User: The target is a bacterial thiamin pyrophosphokinase, with this sequence: MPKGQHTVEKDKSYPYISFIPMTDDVELSLAGFKYNLARQMLNIGSTLTISNEIESLQAKVTVHDGLILQIRSTDLN

The starting design is a nanobody, numbered sequentially along its chain: EVQLVESGGGLVRAGGSLRLSCAASLRHEQHEQHVRGWFRQDPGKEREFVAAIQRMRIWKSYPDSVKGRFTISKDNARNAVYLQMNNLKPEDTAVYYCAVIKMTGLAMYLRWYWGQGTQVTVSS

Co-folded model of the target and the binder:
């Protein structure tokens, strides 16, 4: 996900969404999620991330700076 | 718990090609997903994302700076990933690091594992 605002929607097959910082100094906001963020700073190698779920019909991801990777996943083996 | 071994770096003329390899010693743990990737770093600069691939899906990702020139691939049977680098430019000169990024579906944690790095030098 490049810098900017992005709308994301629920995915029945892959209900979890995670964000991995791909640059240093990523600044990220999340709205409409189970765990929202307001201008959270992340770096490459950070041990803390957000394994999240979308709660709204349309949730918003704002990348204020840096590059972030969106991963959809499920809890099944 | 993860050991990463990189190979394939070296010196090449601009316009040339190199193929990097990264073998990983991975232990299967239930409820774990991971992304395999390549990053690069010049001395005194920040580490730059180059390529990523999710182990269990066909998904791949590249920044614009290498898109169309670099290709990541995987061999799950050998626990290996590769980076094919074509049409190399002097600005591609860097130490290239293989990475494993582990995620658990039950925890909000990333674990980053890095190789030792392999030098790629592109001469004009």
């Amino acid at each position: 996900m490049p810098k900017g605002q992005h709308t994301v929607e629920k995915d029945k097959s892959y209900p979890y969404i995670s964000f991995i910082p791909m640059t240093d100094d990523v600044e990220l906001s999340l709205a409409g999620f189970k765990y929202n963020l307001a201008r959270q700073m992340l770096n490459i190698g950070s041990t803390l991330t957000i394994s999240n779920e979308i709660e709204s019909l349309q949730a918003k991801v704002t990348v204020h700076d840096g590059l972030i990777l969106q991963i959809r996943s499920t809890d099944l083996n | 718990e993860v050991q990463l071994v990189e190979s394939g770096g070296g010196l090449v003329r601009a316009g040339g090609s190199l193929r990097l390899s990264c073998a990983a010693s991975l232990r299967h743990e239930q409820h774990e997903q991971h992304v395999r990737g390549w990053f690069r770093q010049d001395p005194g600069k920040e580490r730059e994302f180059v390529a990523a691939i999710q182990r269990m899906r066909i998904w791949k990702s590249y920044p614009d700076s290498v898109k169309g020139r670099f290709t990541i691939s995987k061999d799950n049977a050998r626990n290996a990933v590769y980076l094919q680098m074509n049409n190399l430019k002097p600005e591609d000169t860097a130490v290239y690091y293989c990475a494993v990024i582990k995620m658990t579906g039950l925890a909000m944690y990333l674990r980053w594992y890095w190789g030792q790095g392999t030098q790629v030098t592109v001469s004009s």

How does it sit on the target?

Model: It has no reliably predicted placement. All structures and binding effects here are computed, not measured. Each mutant is compared with the parent sequence, the best design so far.

User: What does Q33I do in the binder's CDR1?

Model: Gln33 has no assignable contacts, and predicted affinity falls. The mutant is also unplaced, so the cause is unclear. Gln33 stays.

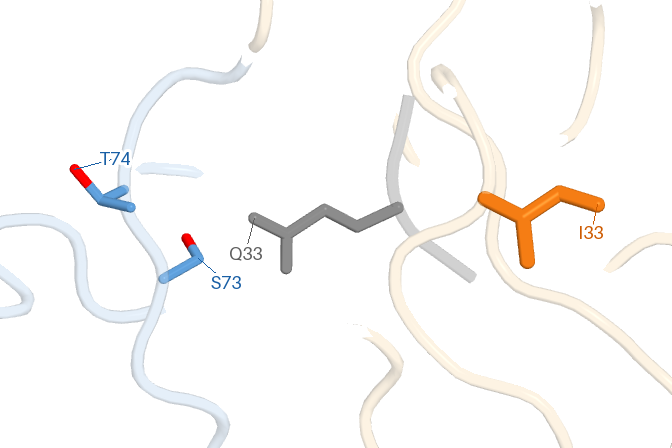
Q33I near target Ser73 and Thr74, with the old side chain gray, the new one orange and target residues blue. These views use one predicted model apiece and draw its polar contacts as dashes; the description keeps to bonds found in a majority of the models.

User: What about R57H+L110M, in CDR2 and CDR3?

Model: Neither original residue has a known partner. Predicted affinity holds level and the placement stays uncertain, so neither swap is kept.

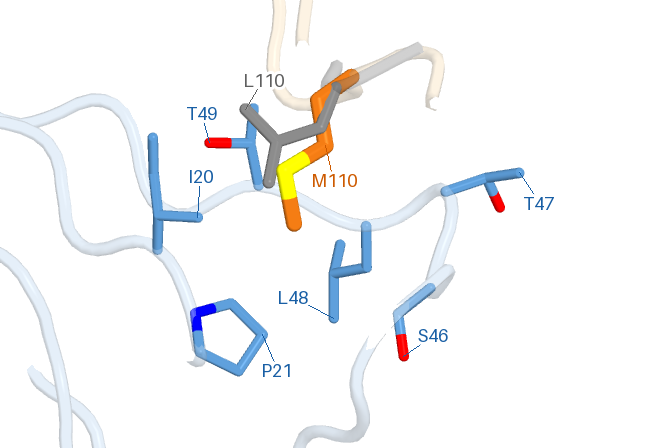
L110M with target Ile20, Pro21 and Ser46 through Thr49.

User: And R57Y?

Model: Replacing the unplaced Arg57 leaves predicted affinity about the same. There is still no dependable interface to interpret, and Arg57 remains.

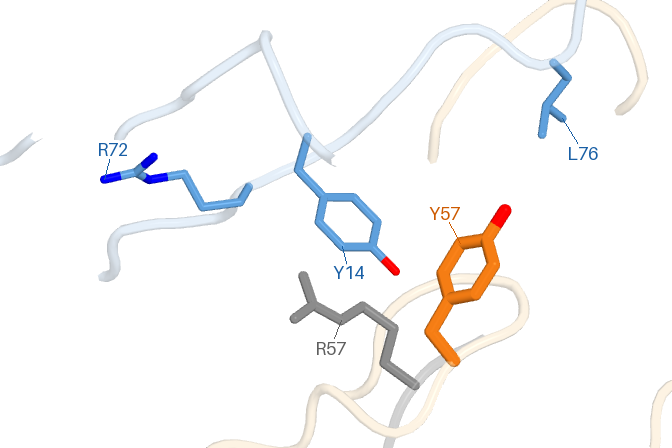
R57Y with target Tyr14, Arg72 and Leu76.

User: How does L110A fare?

Model: Leu110 has no established contacts. Predicted affinity rises, and the swap is adopted. The binder now settles, with Ala110 against target Thr47 and Ile50. A small side chain probably allows an approach that leucine and methionine obstruct.

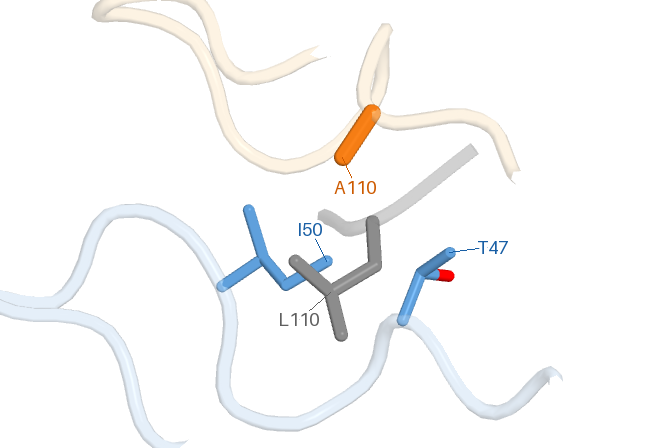
L110A with target Thr47 and Ile50, the old binder overlaid on the new pose.

User: What happens next door with R111S?

Model: Arg111 only grazes target Thr47. With serine, predicted affinity falls and the placement becomes unreliable. So light a contact hardly explains that; perhaps Arg111 supports the loop's shape. It stays.

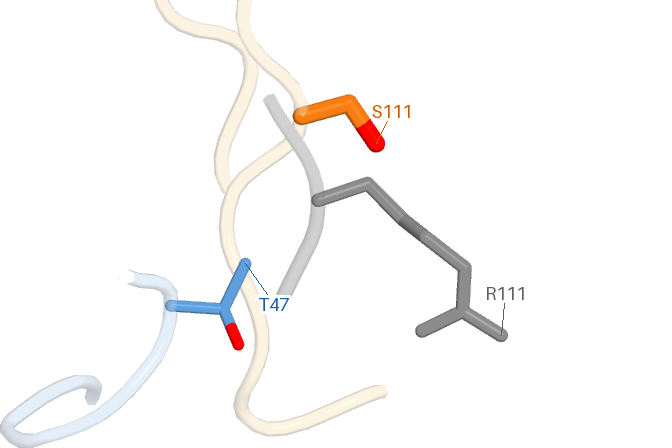
R111S beside target Thr47.

User: What does G105R do in CDR3?

Model: Gly105 hydrogen-bonds through its backbone to target Asp75. The swap raises predicted affinity and joins the parent sequence. Arg105 lies against target Tyr16 and Leu76, while binder Ala107 gains a backbone hydrogen bond to target Thr47 and contact with Ile50. A long side chain likely covers surface that glycine leaves bare.

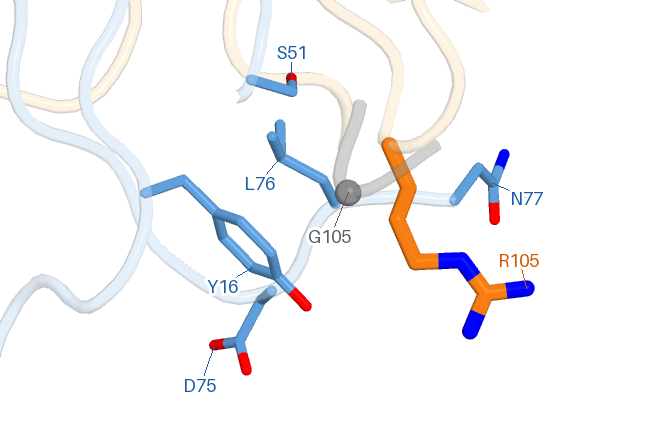
G105R with target Tyr16, Ser51, Asp75, Leu76 and Asn77.

User: How about Q54S+M103L?

Model: Gln54 hydrogen-bonds to the backbone of target Arg72, and Met103 nestles against target Ile20, Ile50 and Ile71. Predicted affinity falls, so both originals stay. Ser54 makes no lasting contact, Leu103 misses Ile20, and binder Ala107 loses its hydrogen bond. Both replacements may lack reach, but their effects cannot be separated.

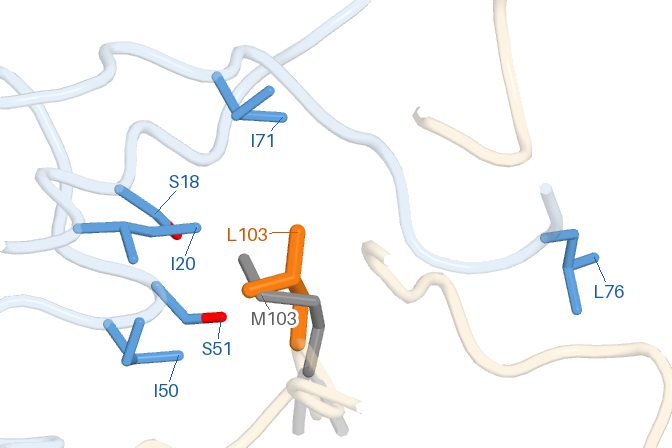
M103L with target Ser18, Ile20, Ile50, Ser51, Ile71 and Leu76.

User: Does the charge reversal E32K matter?

Model: Glu32, in CDR1, has no persistent target partner. Predicted affinity is essentially unchanged, and the parent sequence stands. Lys32 finds no partner either, though binder Trp112 gains a hydrogen bond to the backbone of target Gly45.

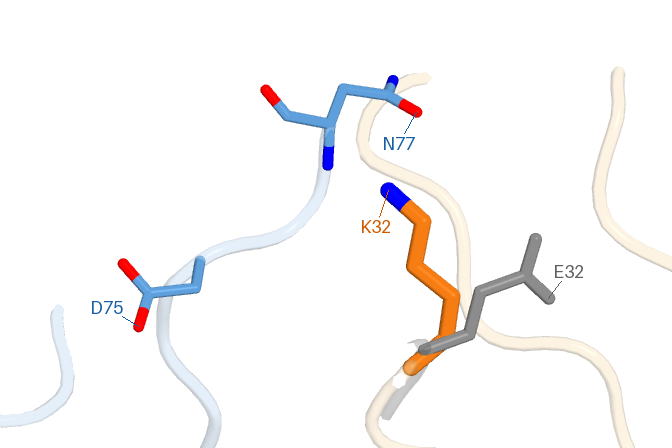
E32K near target Asp75 and Asn77.

User: And V35L, in the same loop?

Model: Val35 rests on target Ile20 and Ile71. Here predicted affinity rises, and leucine carries forward. It touches the same pair, while binder Phe49 and Ser61 gain contact with target Leu69. The extra carbon probably fills this hydrophobic patch more snugly.

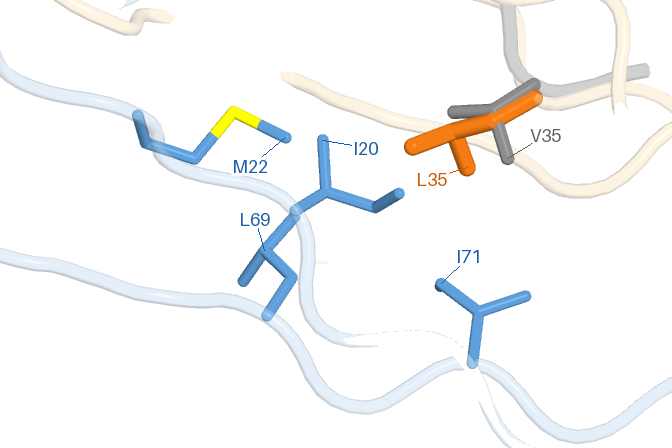
V35L with target Ile20, Met22, Leu69 and Ile71.

User: What comes of S61G in CDR2?

Model: Ser61 sits against target Leu69. Predicted affinity falls sharply, so serine stays. Gly61 loses that contact, as does binder Phe49, and binder Arg105 leaves target Leu76. Glycine's flexibility may loosen the surrounding structure.

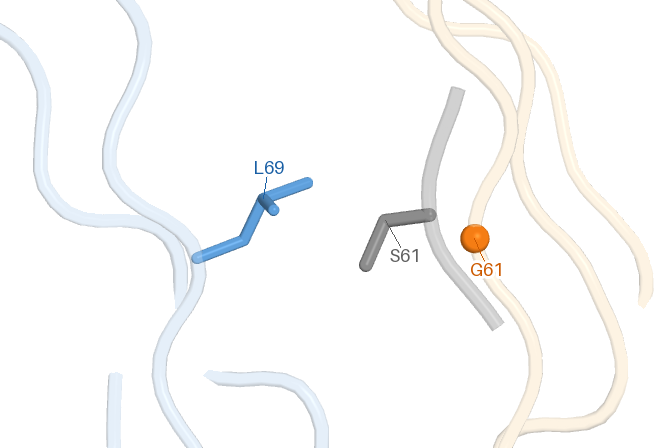
S61G beside target Leu69.

User: What about A110Y?

Model: Ala110 touches target Thr47 and Ile50. The result is a steep fall in predicted affinity, and alanine remains. Tyr110 makes extensive contacts, including target Ser18, Ile20 and Ser51 and hydrogen bonds to the Phe19 and Ile50 backbones. But binder Leu35 loses target Ile20, and binder Phe49 loses target Leu67 and Leu69. The ring seems to lever the binder off its hydrophobic footing.

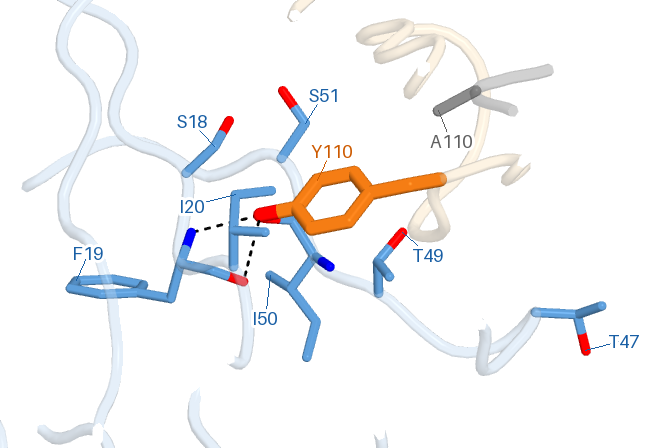
A110Y with target Ser18 through Ile20, Thr47 and Thr49 through Ser51.

User: How does L106I+W112Y fare in CDR3?

Model: Leu106 brushes target Asn77. Trp112 covers target Ile20, Pro21, Ile44 and Gly45 and hydrogen-bonds to the Ser46 backbone. Predicted affinity falls heavily, and the pair is discarded. No reliable placement survives. Losing tryptophan's broad ring is the likelier cause, though neither swap is tested alone.

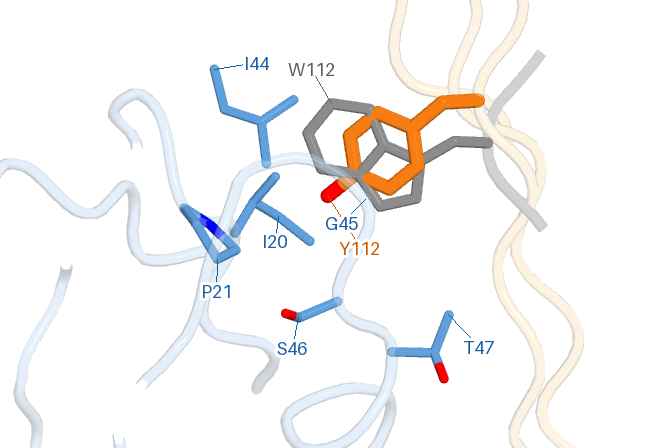
W112Y with target Ile20, Pro21 and Ile44 through Thr47.

User: And I101V+A110N, also in CDR3?

Model: Ile101 touches target Ile20, and Ala110 meets target Thr47 and Ile50. Together the swaps raise predicted affinity, and both are adopted. Each keeps its partners, while binder Arg105 trades contacts with target Leu76 and Asn77 for a salt bridge to Asp75. A subtle loop shift may help, but neither swap can take sole credit.

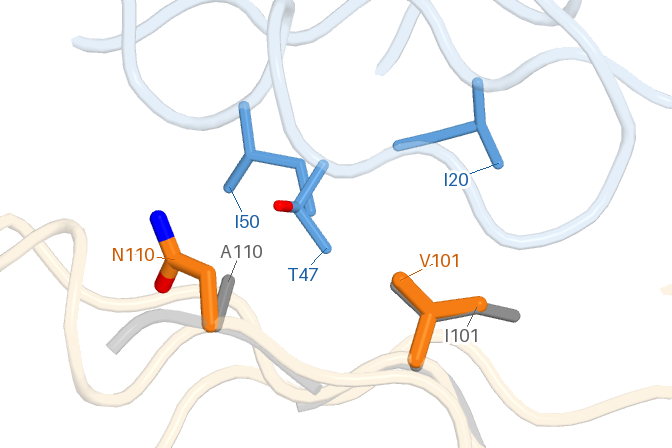
A110N and I101V with target Ile20, Thr47 and Ile50.

User: What does Q33I+N110R do?

Model: Gln33 now touches target Ser73 and hydrogen-bonds to the Thr74 backbone; Asn110 lies on target Thr47 and Ile50. Predicted affinity falls, and neither swap is kept. Ile33, whose side chain cannot hydrogen-bond, loses contact. Arg110 adds a bond to the target's Ile50 backbone, but binder Leu35, Phe49 and Gln54 each lose an interaction. Either swap could be responsible, and Q33I alone is unfavorable in the starting design.

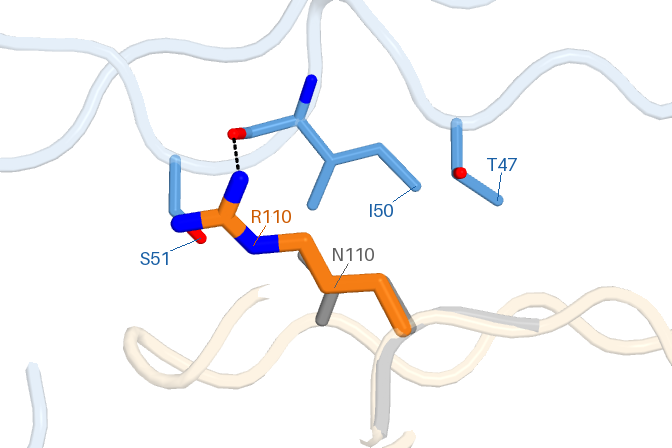
N110R with target Thr47, Ile50 and Ser51.

User: How about R57Y+K102W?

Model: Arg57 leans on target Tyr14 and hydrogen-bonds to the Arg72 backbone, while Lys102 skims target Ile50. A large fall in predicted affinity follows, so the parent sequence stands. Tyr57 keeps Tyr14 but loses the bond, and Trp102 gains nothing. Binder Gln54 and Val101 also lose contact with target Ile71 and Ile20, respectively. Either swap may be to blame, since R57Y's earlier neutral result involves an unplaced binder.

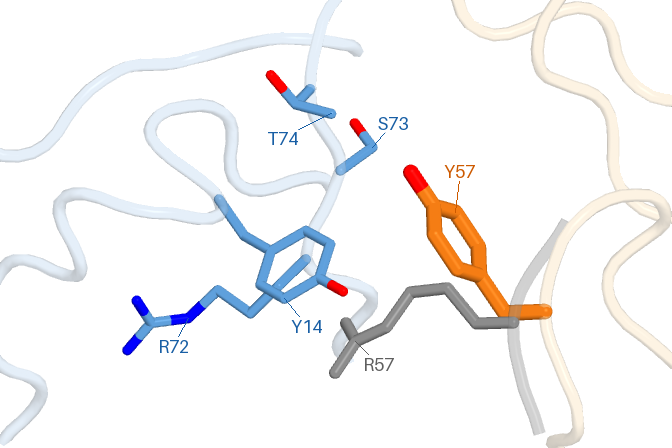
R57Y with target Tyr14, Arg72, Ser73 and Thr74.

User: What happens with N110Y?

Model: Asn110 sits on target Thr47 and Ile50. Predicted affinity falls a long way, and asparagine stays. The binder no longer settles reliably, again suggesting too little room for a ring.

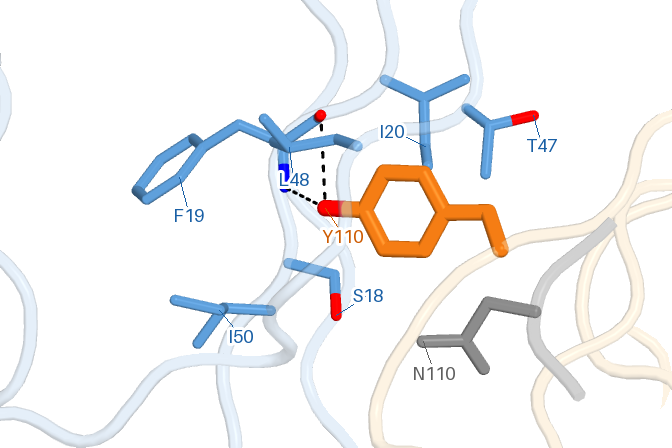
N110Y with target Ser18 through Ile20, Thr47, Leu48 and Ile50.

User: And R105Y?

Model: Arg105 lies against target Asp75 and forms a salt bridge with it. Predicted affinity barely moves, and arginine is retained. Tyr105 rests on target Tyr16 and Asp75, so surface coverage may matter more here than charge.

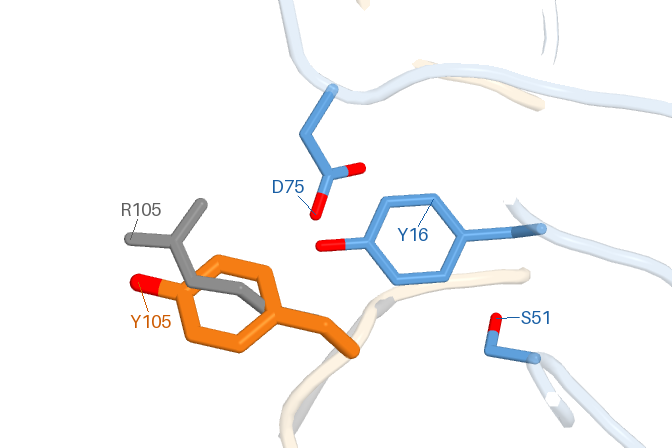
R105Y with target Tyr16, Ser51 and Asp75.

User: What about E32K+M56E, in CDR1 and CDR2?

Model: Neither Glu32 nor Met56 has a steady target partner. Predicted affinity rises, and both swaps are kept. The new residues make no lasting contact either. Binder Met103 gains target Ile20, but Arg105 loses its salt bridge, and binder Gln33 and Trp112 each shed a contact. These changes do not explain the gain. E32K alone is neutral in an earlier parent sequence, which hints at M56E without isolating it.

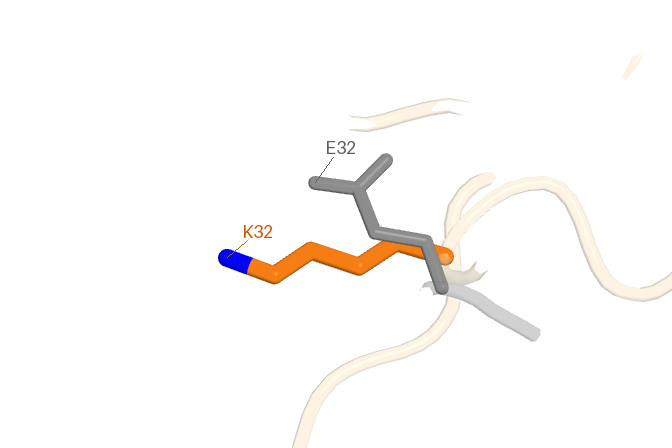
E32K, with no target residue close enough to be drawn.

User: Which design comes out best overall?

Model: The one carrying E32K+V35L+M56E+I101V+G105R+L110N, with a confidently modelled interface and predicted affinity far above the start: EVQLVESGGGLVRAGGSLRLSCAASLRHEQHKQHLRGWFRQDPGKEREFVAAIQRERIWKSYPDSVKGRFTISKDNARNAVYLQMNNLKPEDTAVYYCAVVKMTRLAMYNRWYWGQGTQVTVSS

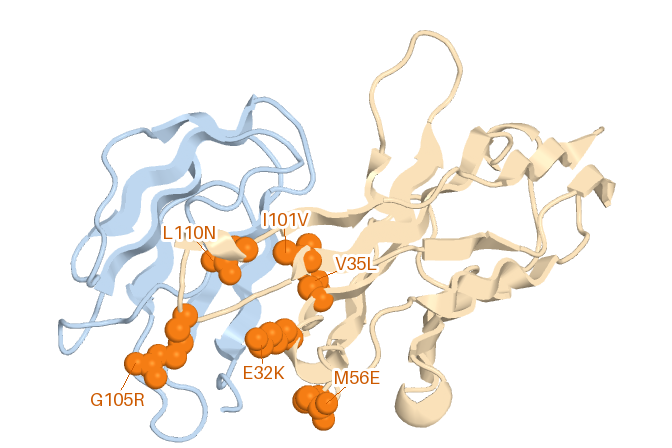
The final complex, with the target pale blue, the binder pale orange and side chains that differ from the start as orange spheres.

User: What does this target want from a binder?

Model: The predictions favor hydrophobic cover for target Ile20, Ile50 and Ile71, supplied by binder Leu35 and Met103. Aromatic residues extend it: binder Trp112 over target Ile20, Ile44 and Gly45, Trp59 over Leu69 and Ile71, and framework Phe39, Phe49 and Trp114 around Met22, Ile44 and Leu67. Of these aromatics, only Trp112 is varied.

They also favor polar side chains that reach the target's backbone, as binder Gln54 and Arg57 do at Arg72. Binder position 105 suits a large residue beside target Tyr16 and Asp75, either arginine or tyrosine, whereas 110 suits a small one, alanine or asparagine.

They disfavor bulk at binder position 110, glycine at 61, isoleucine at 33 and serine at 111. Extra local contacts are a poor trade when they come with the loss of the central hydrophobic packing.